Client: The target is the HTH-type transcriptional regulator ImmR from Clostridium: MLFHERLKGLREDKDLTQQEVAEALHIERNTLSGYEIGYREPNLDMLVKIADYFDTTLDYLLCRTSLKVSFSKLYKKNKNE

The starting minibinder is: MSDYELLREAFFEVLGEVDEEVIESAMRASKDNGSAFEAADLAADELGLSDDDYDEIFTRFIVARQ

In silico complex, binder last:
């Protein structure tokens, strides 16, 4: 599994268009298409924005794991110590 | 080949036909730099293409441009 395949899958699983996601990320549609076809790689700031948008971890987004975990649910168990 | 000709060919290869007025209008509407990436967005929107068709056109354009 490659990043660009994982990204496309995240968008399609939510039934979102490229335009809708690009607008949410404040990028052009052609930029998002470039990420999804493997022509472009997002920088670190954009990777965090993408992960936050889909409520997932960077490990899942970057294909380091197949475990799909909600990032916000992990932090709702806040143990502020 | 110019970016216009490469884009037209990419549209033709994916769609089996090409509306040259739509592509020319999109090239004129893109900024003064004639950005083919922006023109592809505009043309795809005008034609109502799916994201998959857009991605295939974009892929073919990028490959041909190299």
């Amino acid at each position: 599994m490659l990043f660009h395949e994982r990204l496309k899958g995240l968008r399609e699983d939510k039934d979102l268009t490229q335009q809708e996601v690009a607008e949410a990320l404040h990028i052009e549609r052609n930029t998002l298409s470039g990420y999804e076809i493997g022509y472009r790689e997002p920088n670190l700031d954009m990777l965090v924005k993408i992960a936050d948008y889909f409520d997932t971890t960077l490990d899942y987004l970057l294909c380091r794991t197949s475990l799909k975990v909600s990032f916000s649910k992990l932090y709702k168990k806040n143990k502020n110590e | 080949m110019s970016d216009y000709e490469l884009l037209r060919e990419a549209f033709f290869e994916v769609l089996g036909e090409v509306d040259e007025e739509v592509i020319e209008s999109a090239m004129r509407a893109s900024k003064d730099n004639g950005s083919a990436f922006e023109a592809a967005d505009l043309a795809a929107d005008e034609l109502g293409l799916s994201d998959d068709d857009y991605d295939e056109i974009f892929t073919r354009f990028i490959v041909a441009r190299q």

Where do they meet?

Consultant: The site spans the target's helical K8, R11, E12, Q18, R29, N30, S33, G34, E36 and I37, and its loop residues L16, T17, E28, Y39 and R40. The binder presents helices 3 and 4. Every structure and binding outcome here is computed, not measured.

Client: The first trial is D55N. In helix 4, D55 hydrogen-bonds to target Q18 and S33, rests against I37 and lies near E36. Could the substitution boost binding?

Consultant: Yes, the predicted boost is large, making this the running best. N55 keeps those contacts and also hydrogen-bonds to target E36. The neutral amide probably turns repulsion between two acids into attraction.

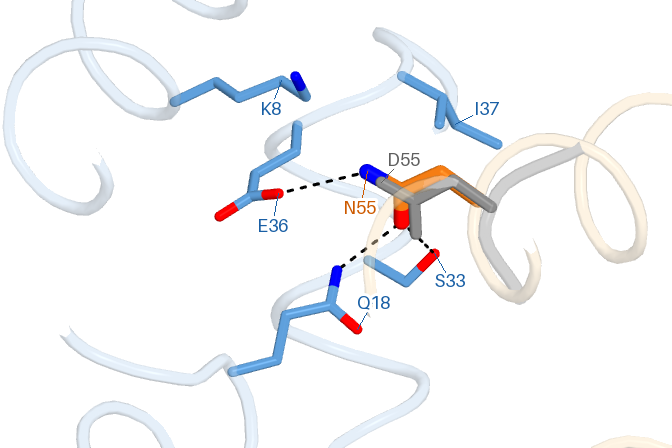
D55N beside target Q18, S33 and E36, with the old side chain gray, the new orange and target residues blue. Dashes in these pictures mark polar contacts in a single prediction; the discussion ignores those that don't recur across predictions.

Client: E38, in helix 3, only grazes target N30. With E38I, would the binder hold on more firmly?

Consultant: No, about as firmly in the prediction, so the running best stands. I38 leans on target E28, but binder L49 loses a backbone hydrogen bond to target R29, perhaps cancelling the gain.

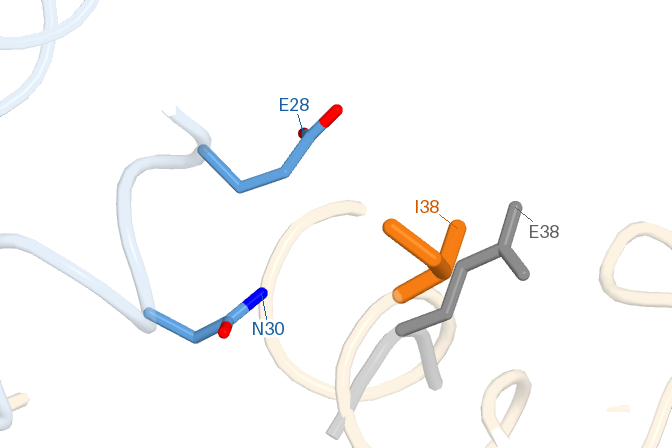
E38I with target E28 and N30.

Client: A44, also in helix 3, brushes target R29. Is A44V a downgrade?

Consultant: Yes, a large predicted downgrade. Binder D45 gains a salt bridge to target R29, but binder D41 loses its hydrogen bonds and packing with target N30. The branched side chain may nudge the helix out of place.

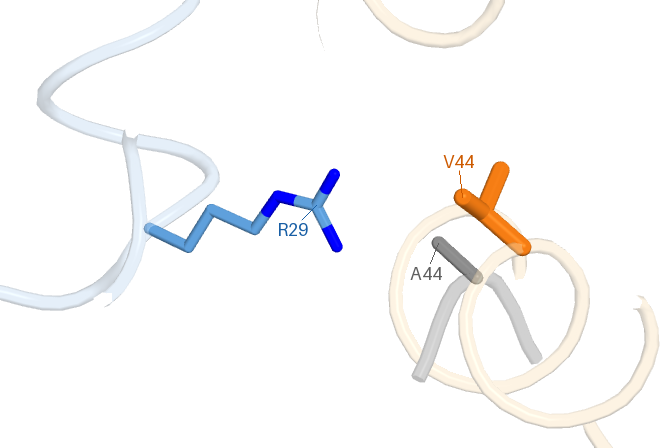
A44V with target R29.

Client: In helix 4, D51 forms salt bridges with target R11 and R29 and hydrogen-bonds to Q18's backbone. Does D51E make the association less stable?

Consultant: Yes, much less stable in the model. E51 keeps the hydrogen bond but loses both salt bridges. The extra methylene probably carries the charge out of position.

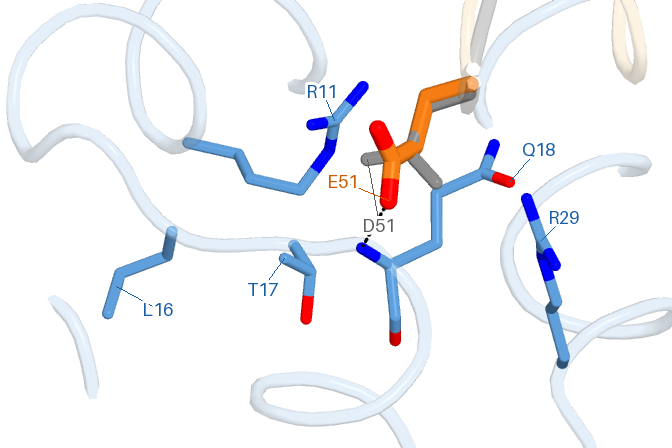
D51E with target R11, Q18 and R29.

Client: In the same helix, T59 just reaches target I37, and R65 target Y39. Weaker or stronger with T59D/R65Q?

Consultant: Much weaker, as predicted. D59 still grazes target I37, Q65 has no lasting contact, and binder D41 and L49 lose contacts with target R29. Neither substitution can be singled out.

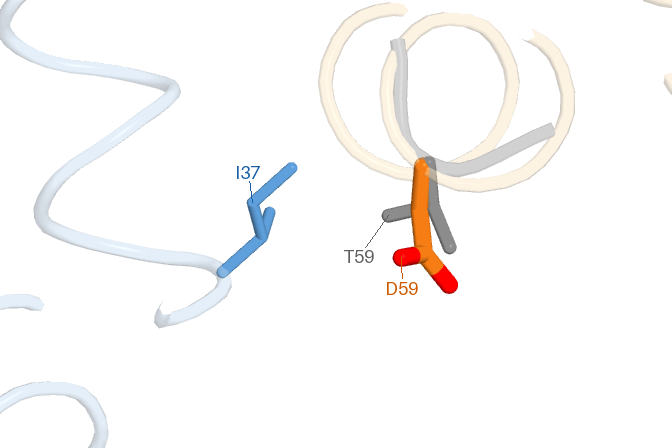
T59D with target I37.

Client: F37, in helix 3, lies against target N30. How does F37H affect the favourability of binding?

Consultant: The computed favourability drops sharply. H37 sits against target Y39 instead, and binder D41 and F58 each lose a contact with target N30. The larger, less polar phenyl ring may hold this cluster together.

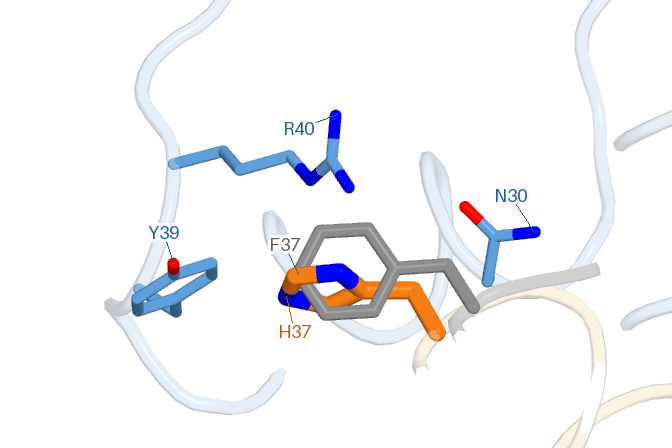
F37H with target N30, Y39 and R40.

Client: A44 skims target R29, while N55 hydrogen-bonds to target Q18, S33 and E36. Could A44F/N55L boost binding?

Consultant: No, predicted binding falls steeply, and no reliable bound arrangement emerges. Leucine cannot make those hydrogen bonds and phenylalanine may crowd position 44, so either could be responsible.

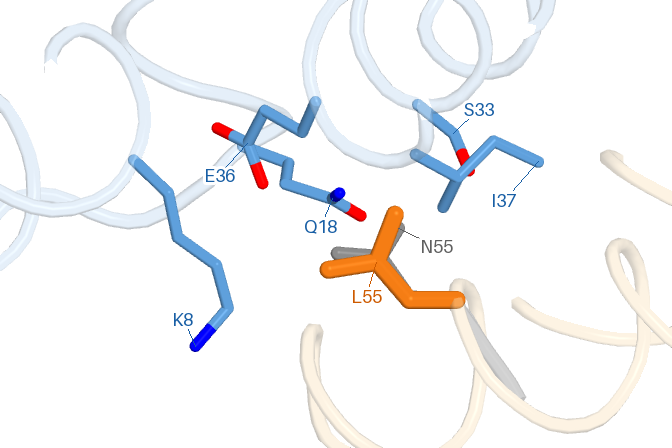
N55L, laid onto the earlier design's pose, with target Q18, S33 and E36.

Client: With A44Y/N55S replacing the same two residues, would it hold more firmly?

Consultant: No, far less firmly in the model, again without a trustworthy pose. Serine may be too short to span asparagine's partners, but the bulky tyrosine could also explain it.

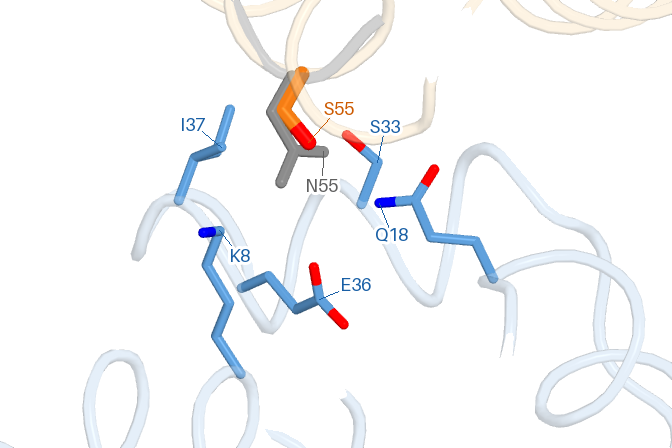
N55S, laid onto the earlier design's pose, with target Q18, S33 and E36.

Client: D51 bridges target R11 and R29, and F58 in helix 4 covers target N30, S33, G34 and I37. Is D51S/F58H a downgrade?

Consultant: Yes, a severe one by prediction. S51 loses both salt bridges, while H58 hydrogen-bonds to target S33 but leaves N30 and G34. Lost charge and lost packing may both contribute.

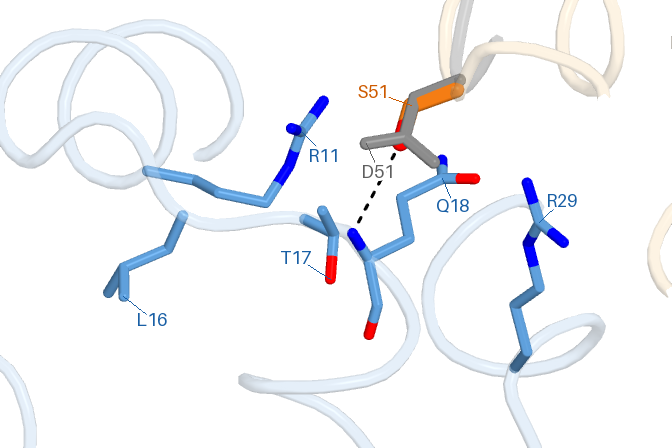
D51S with target R11, Q18 and R29.

Client: D41, in helix 3, hydrogen-bonds to target N30's side chain and backbone and touches R29, but lies near acidic E28. Does D41S destabilise the association?

Consultant: Yes, it is predicted to be less stable. S41 merely brushes target R29, and binder F37 and F58 come off target N30. The hydrogen bonds apparently outweigh any repulsion.

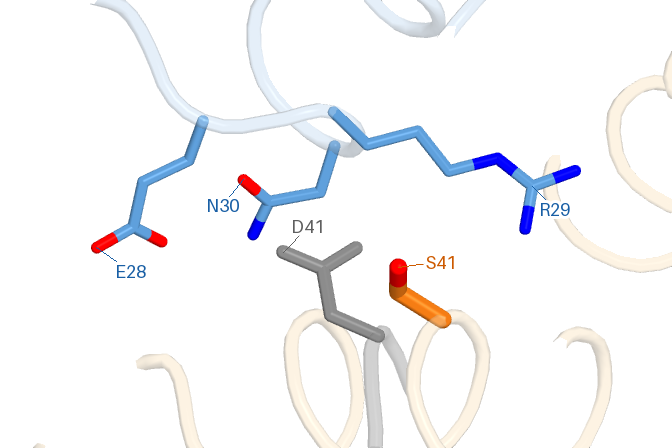
D41S with target E28, R29 and N30.

Client: Loop residue S50 grazes target R29, and I62 in helix 4 rests on target Y39. Weaker or stronger with S50G/I62V?

Consultant: Stronger in the prediction, and both substitutions join the running best. The contacts are unchanged, so they don't explain it. Glycine might ease the turn into helix 4, but neither change is tried alone.

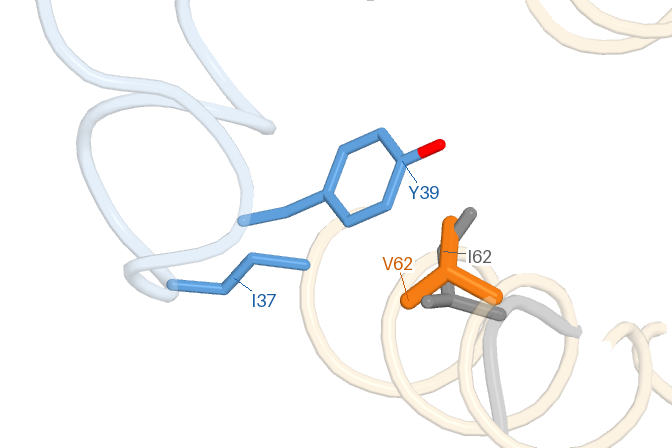
I62V with target I37 and Y39.

Client: F37 now touches target N30 and Y39, and D41 hydrogen-bonds to that N30. What does F37G/D41L do to favourability?

Consultant: It falls steeply in the model, which finds no dependable pose. Removing both the ring and the carboxylate probably dismantles the hold on target N30.

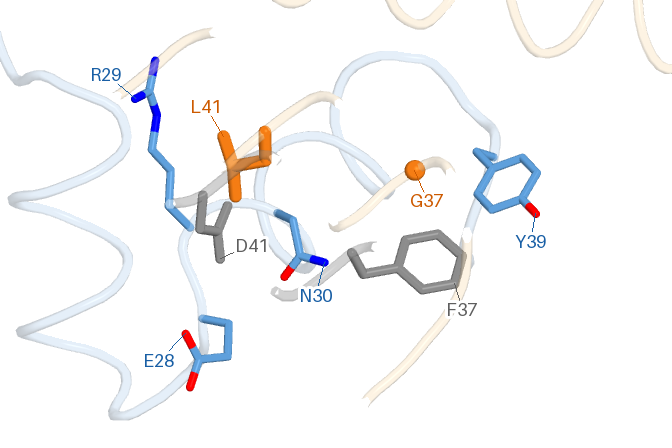
F37G/D41L with target E28, R29, N30 and Y39.

Client: Binder A29, in helix 2, has no consistent target contact, and E38 grazes target N30. Could A29R/E38I boost binding?

Consultant: Yes, binding is predicted to improve, and both enter the running best. I38 leans on target E28, while the new arginine makes no stable contact. Reduced negative charge may suit the target's acids. E38I alone was level on an earlier design, so the credit stays with the pair.

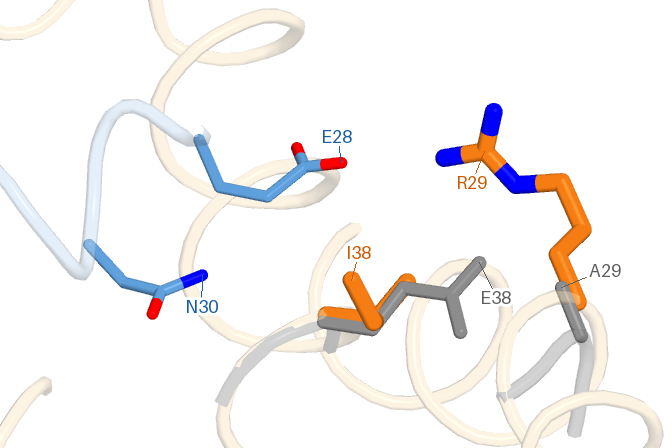
A29R/E38I with target E28 and N30.

Client: D45 in helix 3 skims target R29, and loop residue L49 hydrogen-bonds to it through the backbone. Would D45N/L49S hold more firmly?

Consultant: No, the modelled hold is far looser. N45 gains a hydrogen bond to target R29 and S49 keeps the backbone one, but binder F37 loses its backbone bond to target N30, and I38 leaves target E28. Losing leucine's bulk or aspartate's charge may shift helix 3.

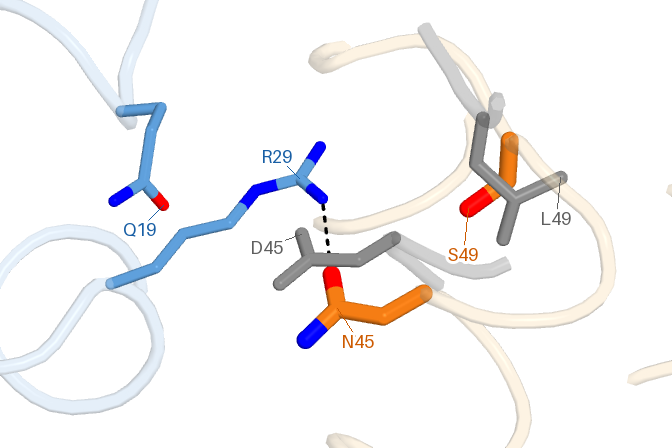
D45N/L49S with target Q19 and R29.

Client: D41 holds target N30, and D51 holds target R11 and R29. Is D41S/D51E a downgrade?

Consultant: Yes, a large predicted one, with no credible pose. Each substitution hurt separately, and together they probably loosen both helices.

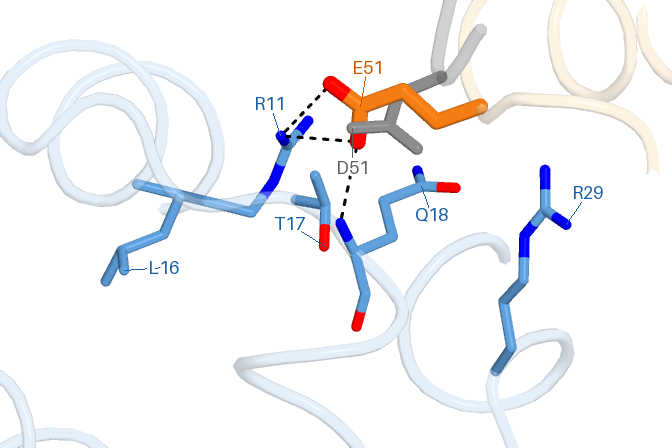
D51E with target R11, Q18 and R29.

Client: F58 covers target N30, S33, G34 and I37. Does F58Y make the association less stable?

Consultant: Yes, computed stability declines. Y58 keeps that packing, adds target Y39 and hydrogen-bonds to target R40, while binder I38 leaves target E28. The contacts don't readily explain the loss, though burying a hydroxyl may be costly.

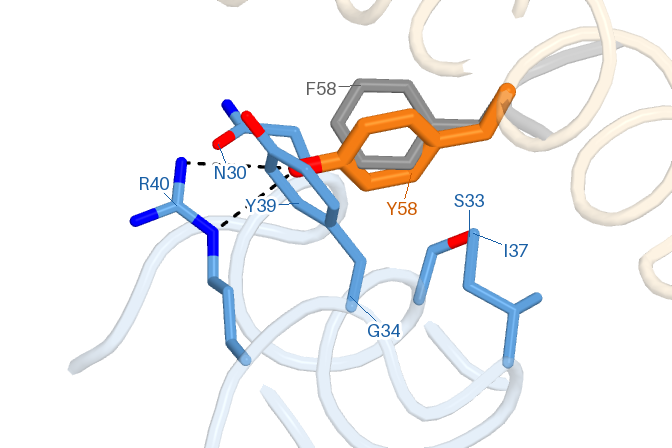
F58Y with target N30, S33, G34, I37, Y39 and R40.

Client: D41 bonds to target N30, and R65 just reaches target Y39. Weaker or stronger with D41G/R65N?

Consultant: Much weaker, by prediction. Neither new residue keeps a lasting contact, and binder F37, I38 and F58 each lose one. The missing bonds to target N30 are a likely cause.

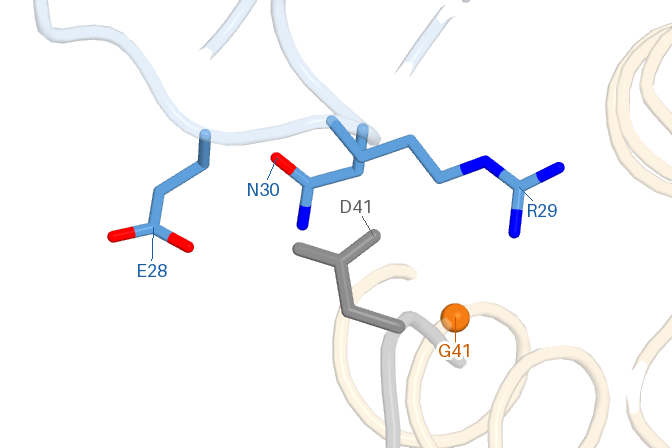
D41G, from the paired variant, with target E28, R29 and N30.

Client: How does D41G alone, replacing that same partner of target N30, affect favourability?

Consultant: Predicted favourability drops sharply, so R65N isn't needed for such a loss. G41 only skims target R29, and binder F37, I38 and L49 lose contacts. Glycine offers no side-chain hydrogen bonds and may also weaken the helix.

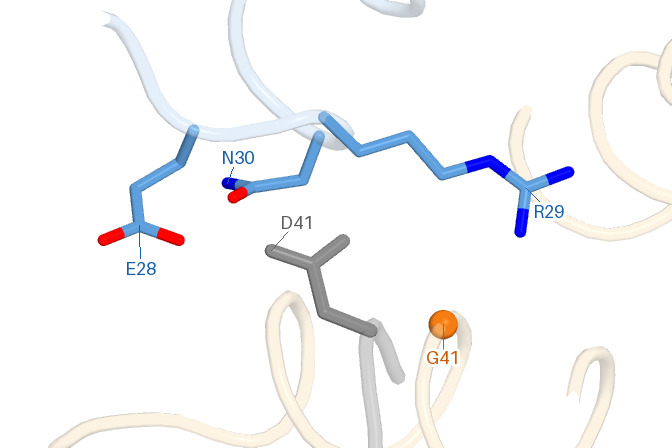
D41G with target E28, R29 and N30.

Client: Which design is best overall?

Consultant: The one carrying A29R/E38I/S50G/D55N/I62V, predicted to bind far better than the start, with a confidently modelled interface: MSDYELLREAFFEVLGEVDEEVIESAMRRSKDNGSAFIAADLAADELGLGDDDYNEIFTRFVVARQ

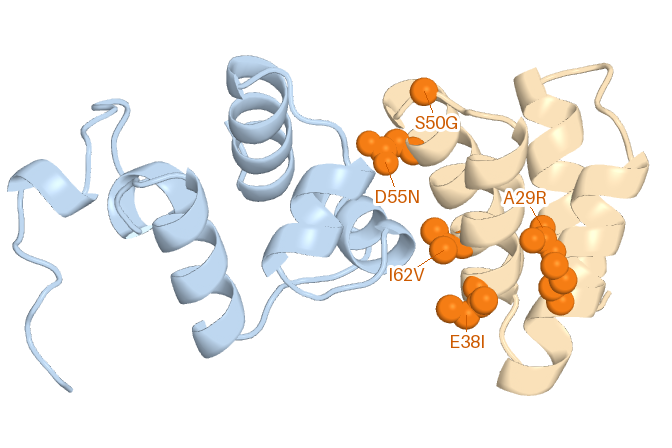
The final complex, target pale blue and binder pale orange, with side chains that differ from the start as orange spheres.

Client: What does this target want from a binder?

Consultant: The predictions favor asparagine at binder position 55, bonding to target Q18, S33 and E36. They favor aspartate at 51 for target R11 and R29, and at 41 for target N30. Phenylalanines at binder 37 and 58 pack around target N30, and position 44 does best as alanine. Binder D52 and Y54 add contacts but are never varied, while R29, I38, G50 and V62 in the binder help as pairs.

The predictions argue against an acid at binder position 55, lengthening D51, trimming D41, bulk at 44 and more polar rings at 37 or 58. A new hydrogen bond or salt bridge seems of little use when established contacts are lost with it.